How does a small protein grip a surface that is greasy in some places and strongly positive in others? Bare greasy contact leaves the charges unanswered, and charge alone wastes the grease. That is the problem posed by our target, a homeodomain-like domain-containing protein from Actinomycetes. The binder is a nanobody, a single antibody domain that reaches out with three loops, CDR1 to CDR3. Every effect on binding described here comes from a computed interface score, not from an experiment, and the structures are computed models too.

Target sequence: MPNPKLPELVLSNDEAGVLRGWMRRRKTAQALALRARIVLRCAEGGSNSEIAAELGVQRATVAKWRSRFVVDRLDGLLDGASRAAAHDLR
Starting nanobody: QVQLVETGGGLVQPGGSLRLSCTASGFTFSDFAMTWYRQAPGKQRELVAVISTDEDYTNYTDSVRGRFTISRDNTKNMVYLQMNSLKPEDTAVYYCNVEGSSSWGQGTQVTVSS

Predicted structure:
Amino acid sequence: MPNPKLPELVLSNDEAGVLRGWMRRRKTAQALALRARIVLRCAEGGSNSEIAAELGVQRATVAKWRSRFVVDRLDGLLDGASRAAAHDLR
Amino acid sequence: QVQLVETGGGLVQPGGSLRLSCTASGFTFSDFAMTWYRQAPGKQRELVAVISTDEDYTNYTDSVRGRFTISRDNTKNMVYLQMNSLKPEDTAVYYCNVEGSSSWGQGTQVTVSS
Repeated sequence: MPNPKLPELVLSNDEAGVLRGWMRRRKTAQALALRARIVLRCAEGGSNSEIAAELGVQRATVAKWRSRFVVDRLDGLLDGASRAAAHDLR
Repeated sequence: QVQLVETGGGLVQPGGSLRLSCTASGFTFSDFAMTWYRQAPGKQRELVAVISTDEDYTNYTDSVRGRFTISRDNTKNMVYLQMNSLKPEDTAVYYCNVEGSSSWGQGTQVTVSS
């Protein structure tokens, strides 16, 4: 397959800080912490397959959460339960 | 090479509907978010809608919210834009894109006129 020139995922300093906080805090839901880890790792580069192998998840899971971040940034990683848990960070 | 082919445009009266299609090739379609942009004469391209890989997560520019629906079919490498309740201000060339890449198709013209 050709290798298209697609933009790398770029995080602001504030976004990176929020994502690292979600990964490390005890109160963060495990699902949200994983999504934060996925996005932080995607920002370092690499294919979705490589990242999925490193994180022990499915390739589609990496693609899903990367693309939701493209759609809505931090808010794209939240669901109802995750939004409730994340309110303290805003 | 990324290739994007937009179809489905046309001339329609205010209040009418159109369904745009985009066929994508040259990349792993299911790995990336897809977008629709539009460009009216003399204006810059503007984002219209965006959809995640899991097909249910979408966002829209405010002027089309509730009237337009983006969807995709990952088995066919297609993205769609259902446009209802069309207004003259929706007149533009419509383009699909993969995550704001520099690769563009020729677009499809939508004209909403009495």

Residues are numbered sequentially along each chain. On the target, P4, L6, P7, V70 and V71 offer grease, while R59, K64, R66 and R68 offer positive charge. The starting nanobody answers with F27 and F32 in CDR1, D54 and Y57 in CDR2, and E99 in CDR3, among others. This is our first template, the design that each new one must beat.

What happens if both CDR1 phenylalanines give way to other greasy side chains, F27V+F32M? In the template, F27 rests against the target's P4 and F32 against its L6. The pair underperforms the template in silico, so neither change is kept. M32 still reaches L6, but V27 has no lasting contact. Valine is smaller and not aromatic, which may be why P4 is left uncovered.

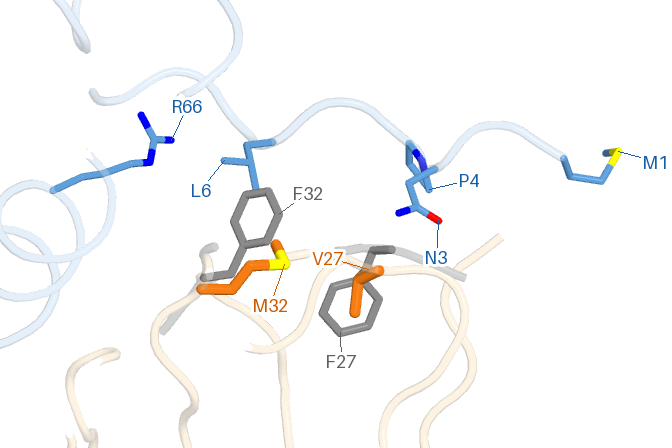
F27V and F32M, with the old side chains in gray, the new ones in orange and target residues including P4, L6 and R66 in blue. In every panel, a dashed line is a polar contact in that particular model; only those that persist from model to model count as bonds in the text.

Can CDR1 use more bulk while CDR2 gives up a charge, G26F+D54Q? G26 only grazes the target's P2 and P4, whereas D54 forms salt bridges with K64 and R68. This design is a poorer predicted binder, and the template stands. Neither new residue holds a steady contact, and the neighbouring S52 and T53 lose some of theirs. Glutamine is neutral, so the lost salt bridges probably contribute, though the two changes can't be separated.

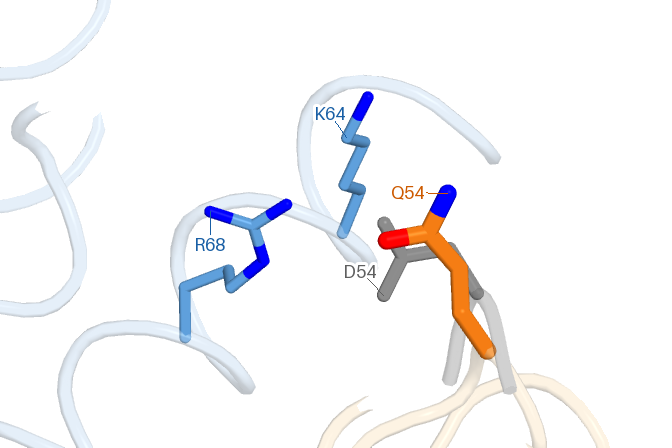
D54Q beside the target's K64 and R68.

What if D54 becomes a small polar residue and A33 grows a little, A33V+D54S? A33 sits against the target's S67 and V70, and D54 is still paired with K64 and R68. The modelled interaction gets weaker, and both changes are dropped. The model gives no trustworthy placement for this design, so its contacts can't be read. Serine carries no charge to offer the two basic residues, which is a plausible part of the loss.

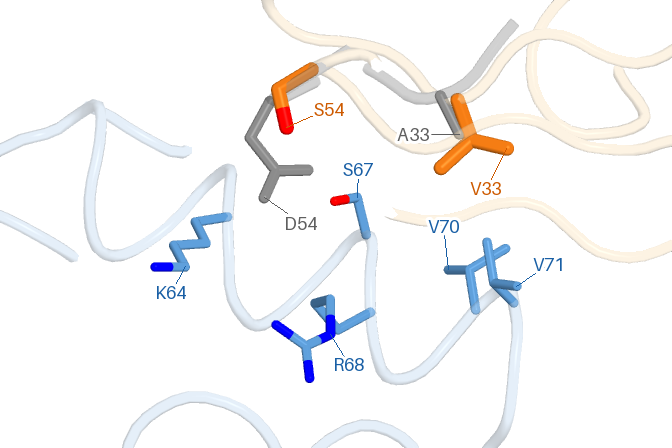
A33V and D54S near the target's K64, S67, R68 and V70.

Does CDR2 need its small hydroxyls? Take S52A+T58A. S52 touches the target's S67 and R68, and T58 merely brushes V71. Without them, the nanobody is predicted to bind better, and both changes enter the template. A52 and A58 keep the same contacts as their predecessors, while D54 loses its salt bridge with K64. Nothing in those contacts explains the gain.

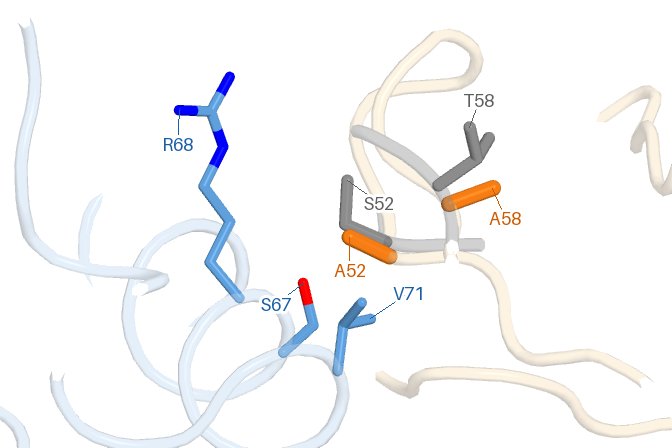
S52A and T58A near the target's S67, R68 and V71.

Now add grease at two places on the edge of the contact, T28L+G100V. T28 lies near the target's R59 and G100 near P7, both only lightly touching. The pair is predicted to strengthen binding, and both changes are carried forward. L28 and V100 themselves touch no more than before. Around them, F27 now meets L6, D31 gains a hydrogen bond to N48, and V98 trades L6 for P7. The benefit may come through these neighbours, but we can't say which change brings it.

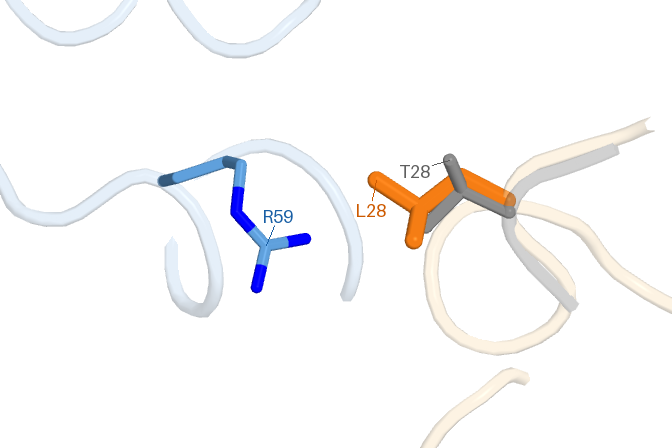
T28L beside the target's R59.

If alanine works at position 52, would a larger greasy residue work too? Try A52L+S103F. A52 sits against the target's S67 and R68, while S103 has no steady contact. This design is a far poorer predicted binder, and the template keeps A52 and S103. No reliable pose comes with it, so the contacts can't tell us whether leucine, phenylalanine or both are to blame.

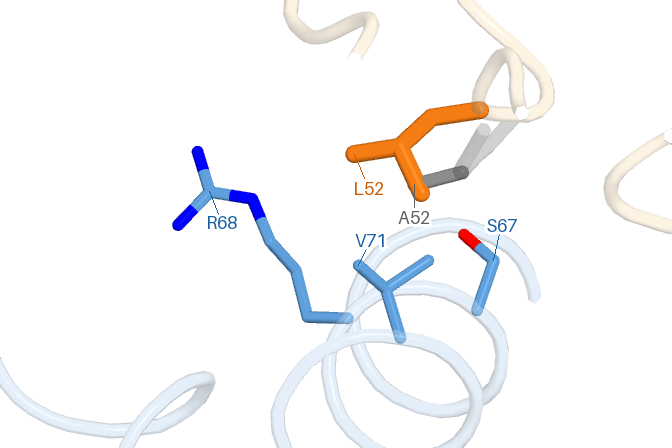
A52L near the target's S67, R68 and V71.

What does the tyrosine at position 57 contribute beyond bulk? Y57L, on its own, asks directly. Y57 covers the target's R68, V71 and D72 and also hydrogen-bonds to D72. With leucine, binding is predicted to be worse, so Y57 stays. L57 still covers the same three residues, but the hydrogen bond is gone. Since leucine has no polar group to replace it, that loss is a reasonable explanation, although F27, D31 and F32 also shift some contacts.

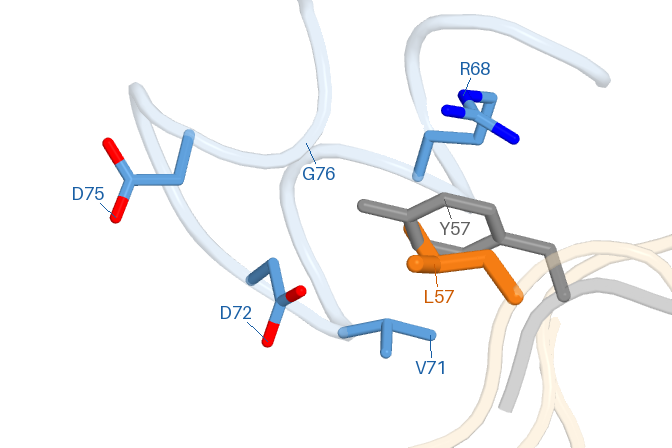
Y57L near the target's R68, V71 and D72.

Position 52 has been a serine and an alanine; what about a tyrosine, A52Y? The alanine touches S67 and R68 and can do little more. This single change outperforms the template in silico, and Y52 is carried forward. The whole pose shifts. Y52 now lies against the target's R68, V71 and D72 and hydrogen-bonds to D72, while L4 gains P4 and A33 gives up its packing against S67 and V70. A side chain both aromatic and polar probably suits this mix of grease and charge.

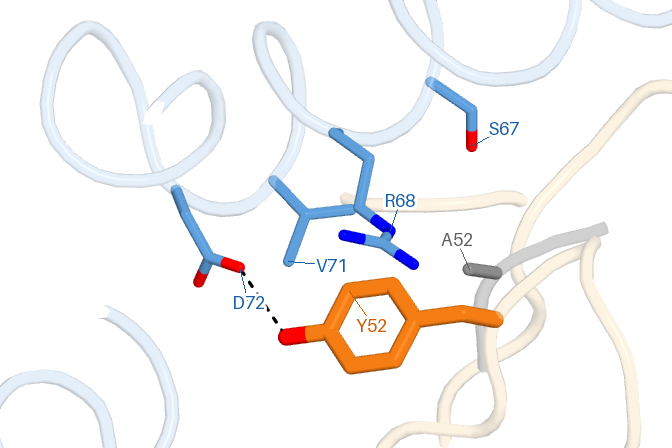
A52Y near the target's S67, R68, V71 and D72.

In this new pose, can we strip a hydroxyl from CDR2 and the charge from CDR3, Y57F+E99S? Y57 now rests against the target's R68 and R83. E99 does much more: it touches P7, S67, V70 and V71, pairs with R66 in a salt bridge and hydrogen-bonds to S67. The modelled interaction gets much weaker, and the template is unchanged. The pose can't be trusted in detail. Serine is short and neutral, so it can't replace the salt bridge, a likely factor in the drop.

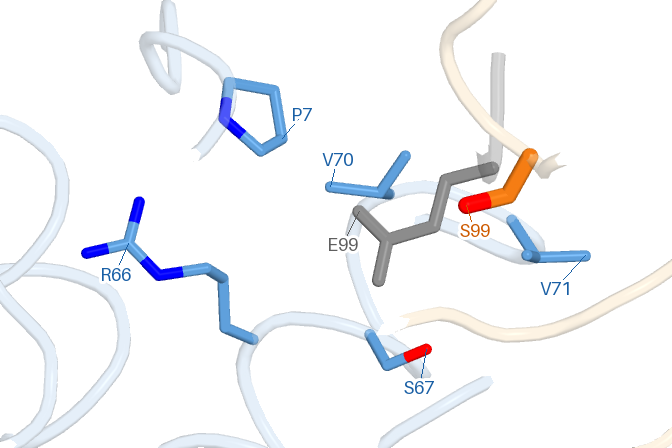
E99S near the target's P7, R66, S67, V70 and V71.

How much do two quieter CDR2 positions matter? V50I+T53A tests them together. V50 skims the target's V71, and T53 lies just within reach of K64 and S67. The answer is a large predicted loss of binding, and both originals remain. I50 does gain firmer contact with V71, but A53 holds nothing steadily and V100 loses its contact with V70. Extra grease at 50 evidently doesn't rescue the pair; beyond that, the contacts don't explain so large a drop.

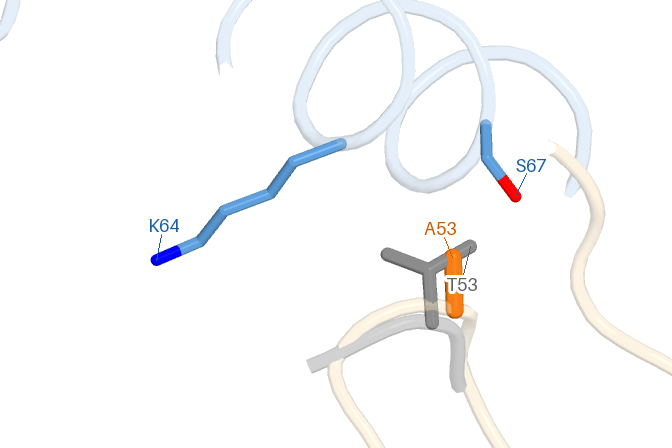
T53A near the target's K64 and S67.

Would a negative charge in CDR2 serve in place of one in CDR3, Y52E+E99T? Y52 covers R68, V71 and D72 and hydrogen-bonds to D72, while E99 holds R66 and S67 and touches the greasy residues nearby. This design is predicted to bind far worse, so neither change is adopted. Again the modelled placement is unreliable. One likely problem is that E52 would bring negative charge towards the target's own acidic D72.

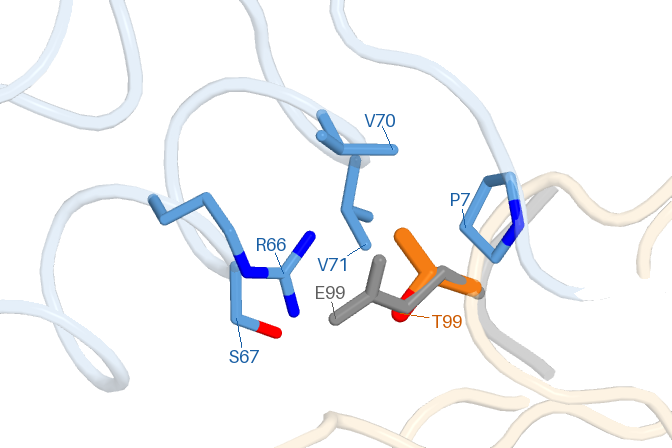
E99T laid onto the earlier design's pose, near the target's P7, R66, S67, V70 and V71.

Can D54 be lengthened while E99 turns aromatic, D54E+E99F? D54 bridges to K64 and R68, and E99 has its salt bridge to R66 alongside its greasy contacts. In silico, the pair underperforms the template by a wide margin and is set aside. E54 keeps R68 in a salt bridge but only touches K64. F99 still meets V70 and V71, yet the pose moves and several CDR1 contacts vanish. Phenylalanine has no charge for R66, which probably hurts.

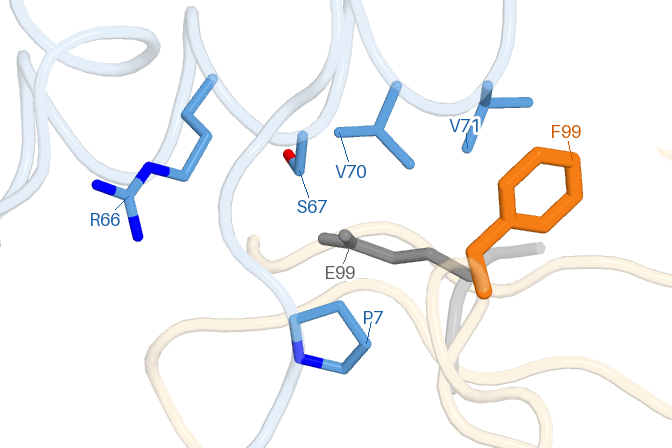
E99F near the target's P7, R66, S67, V70 and V71.

What if F32 gains a hydroxyl while D54 loses its charge, F32Y+D54Q? F32 touches L6 and R66 on the target, and D54 still bridges to K64 and R68. Predicted binding stays about level, so the template is kept. Y32 holds L6 and R66 and adds P7, Q54 has no steady contact, and Q1 gains a hydrogen bond to N3. Perhaps the new contacts offset the lost charge pairs.

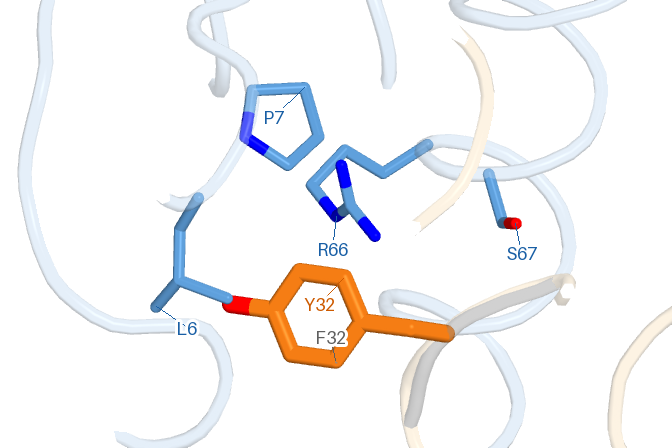
F32Y near the target's L6, P7 and R66.

Could D54 be swapped for pure grease, T53A+D54I? T53 makes only light contact with K64 and S67, while D54 has its two salt bridges. Here the modelled interaction becomes far weaker, and the template holds. I54 does find contacts, with A60, A63 and K64, and E55 even forms a salt bridge with R68. But three CDR1 residues lose contacts, including the hydrogen bond from A33's backbone to S67. An uncharged side chain facing K64 and R68 is a probable weakness.

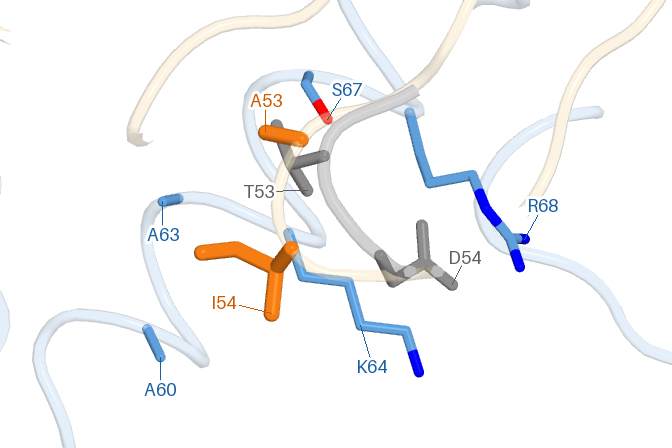
T53A and D54I near the target's A60, A63, K64, S67 and R68.

Leucine at 57 has been tried before the pose shifted; how does it fare now, with Y57L+N59T? Y57 rests on R68 and R83, and N59 only grazes H87 and D88. This time the prediction hardly moves, and the template remains as it is. L57 just brushes R68 and T59 holds nothing steady, while V50 picks up V71. With Y52 now hydrogen-bonding to D72, position 57 may have less to do.

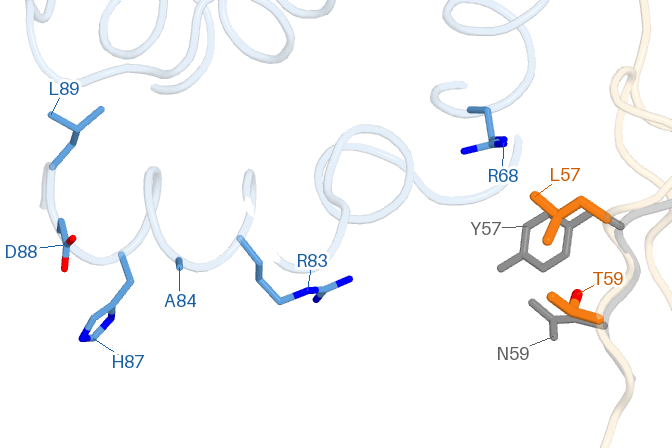
Y57L and N59T near the target's R68, R83, H87 and D88.

Will large greasy side chains do at both key loop positions, Y52L+E99W? Y52 combines contact with R68 and V71 with a hydrogen bond to D72; E99 combines grease with its salt bridge to R66. The pair is a far poorer predicted binder, and both originals stay. Its pose isn't dependable. Neither leucine nor tryptophan carries a negative charge for R66, which fits the loss.

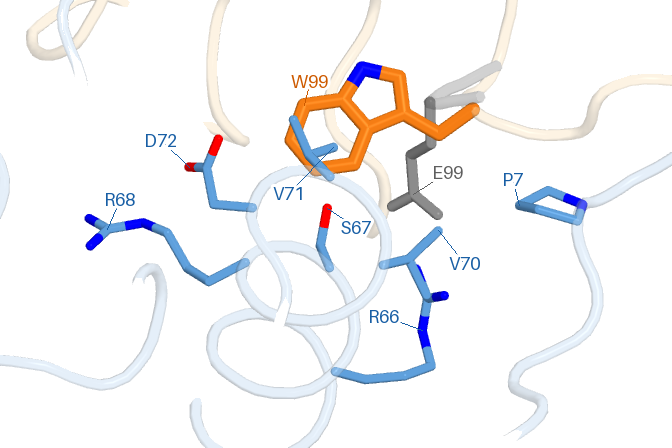
E99W laid onto the earlier design's pose, near the target's P7, R66, S67, V70 and V71.

Is any aromatic ring good enough at position 27? F27Y, alone, adds just a hydroxyl to a ring that sits against the target's L6. It is predicted to weaken binding severely, and F27 is retained. No trustworthy pose shows where Y27 goes. A polar group beside greasy L6 is a likely misfit.

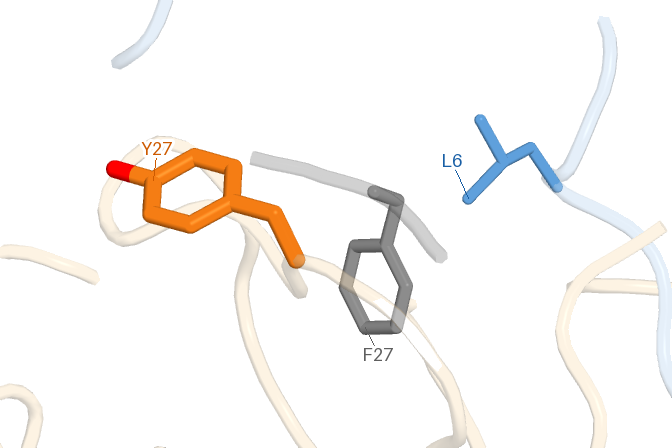
F27Y laid onto the earlier design's pose, beside the target's L6.

Finally, is negative charge all that position 99 needs? E99D keeps the charge and shortens the side chain by one carbon. E99 touches P7, S67, V70 and V71, with a salt bridge to R66 and a hydrogen bond to S67. The shorter acid is predicted to bind far worse, so the glutamate stays. The new contacts can't be read with confidence, but the lost length may put R66 and its neighbours out of comfortable reach.

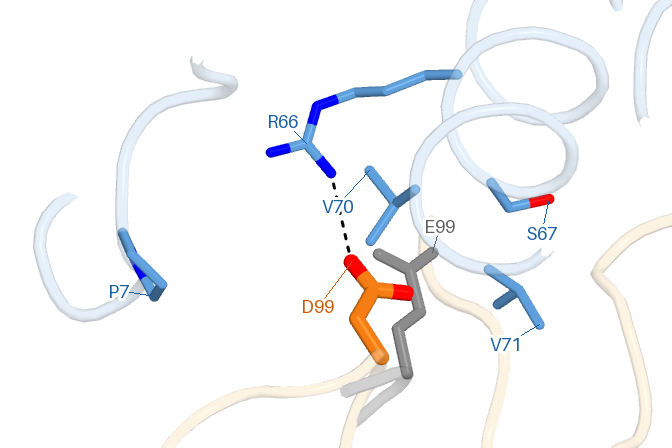
E99D near the target's P7, R66, S67, V70 and V71.

Where does that leave us? The best design is the template that A52Y produced. It differs from the starting nanobody by T28L, S52Y, T58A and G100V, and it is predicted to bind far better than that start.

Final nanobody: QVQLVETGGGLVQPGGSLRLSCTASGFLFSDFAMTWYRQAPGKQRELVAVIYTDEDYANYTDSVRGRFTISRDNTKNMVYLQMNSLKPEDTAVYYCNVEVSSSWGQGTQVTVSS

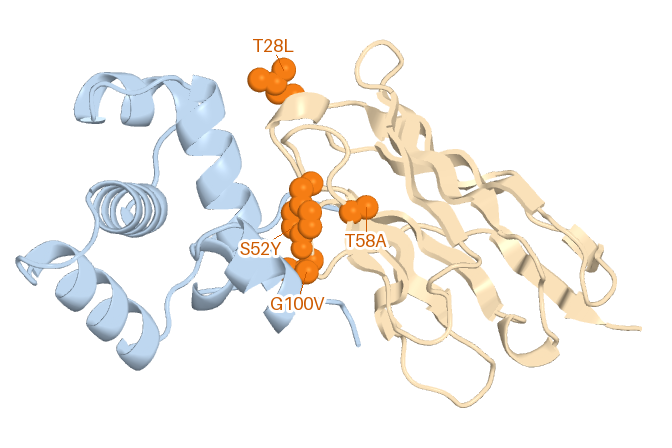
The whole final complex, with the target in pale blue, the nanobody in pale orange and the side chains that differ from the start as orange spheres.

So what does this target want from a binder? Above all, the predictions favor glutamate at 99, where charge meets R66 and length reaches a greasy surround. Five replacements there are all predicted to be far worse, and aspartate, tested alone, shows that charge by itself isn't enough. At 52 they favor tyrosine, which covers R68 and V71 and hydrogen-bonds to D72; leucine and glutamate fare badly there, though always with a partner change. At 27 they favor phenylalanine against L6, with no added hydroxyl.

Other positions call for more caution. An acid at 54 suits K64 and R68, yet glutamine costs nothing visible when paired with F32Y, so the charge helps without being proven essential. Position 32 accepts tyrosine in that same pair. Position 57 favors tyrosine in the early pose but seems more tolerant once Y52 is present. T53 is best left alone, since both designs with alanine there do poorly, though never with that change isolated. Leucine at 28 and valine at 100 are favored as a pair. D31, which meets R59, N48 and A63, was never varied, so its importance is only suggested by its contacts.

What should be avoided? The predictions argue against grease that replaces a charge facing R66, and against assuming that more contact means better binding: I50 and I54 both gain contacts in designs that are predicted to lose badly.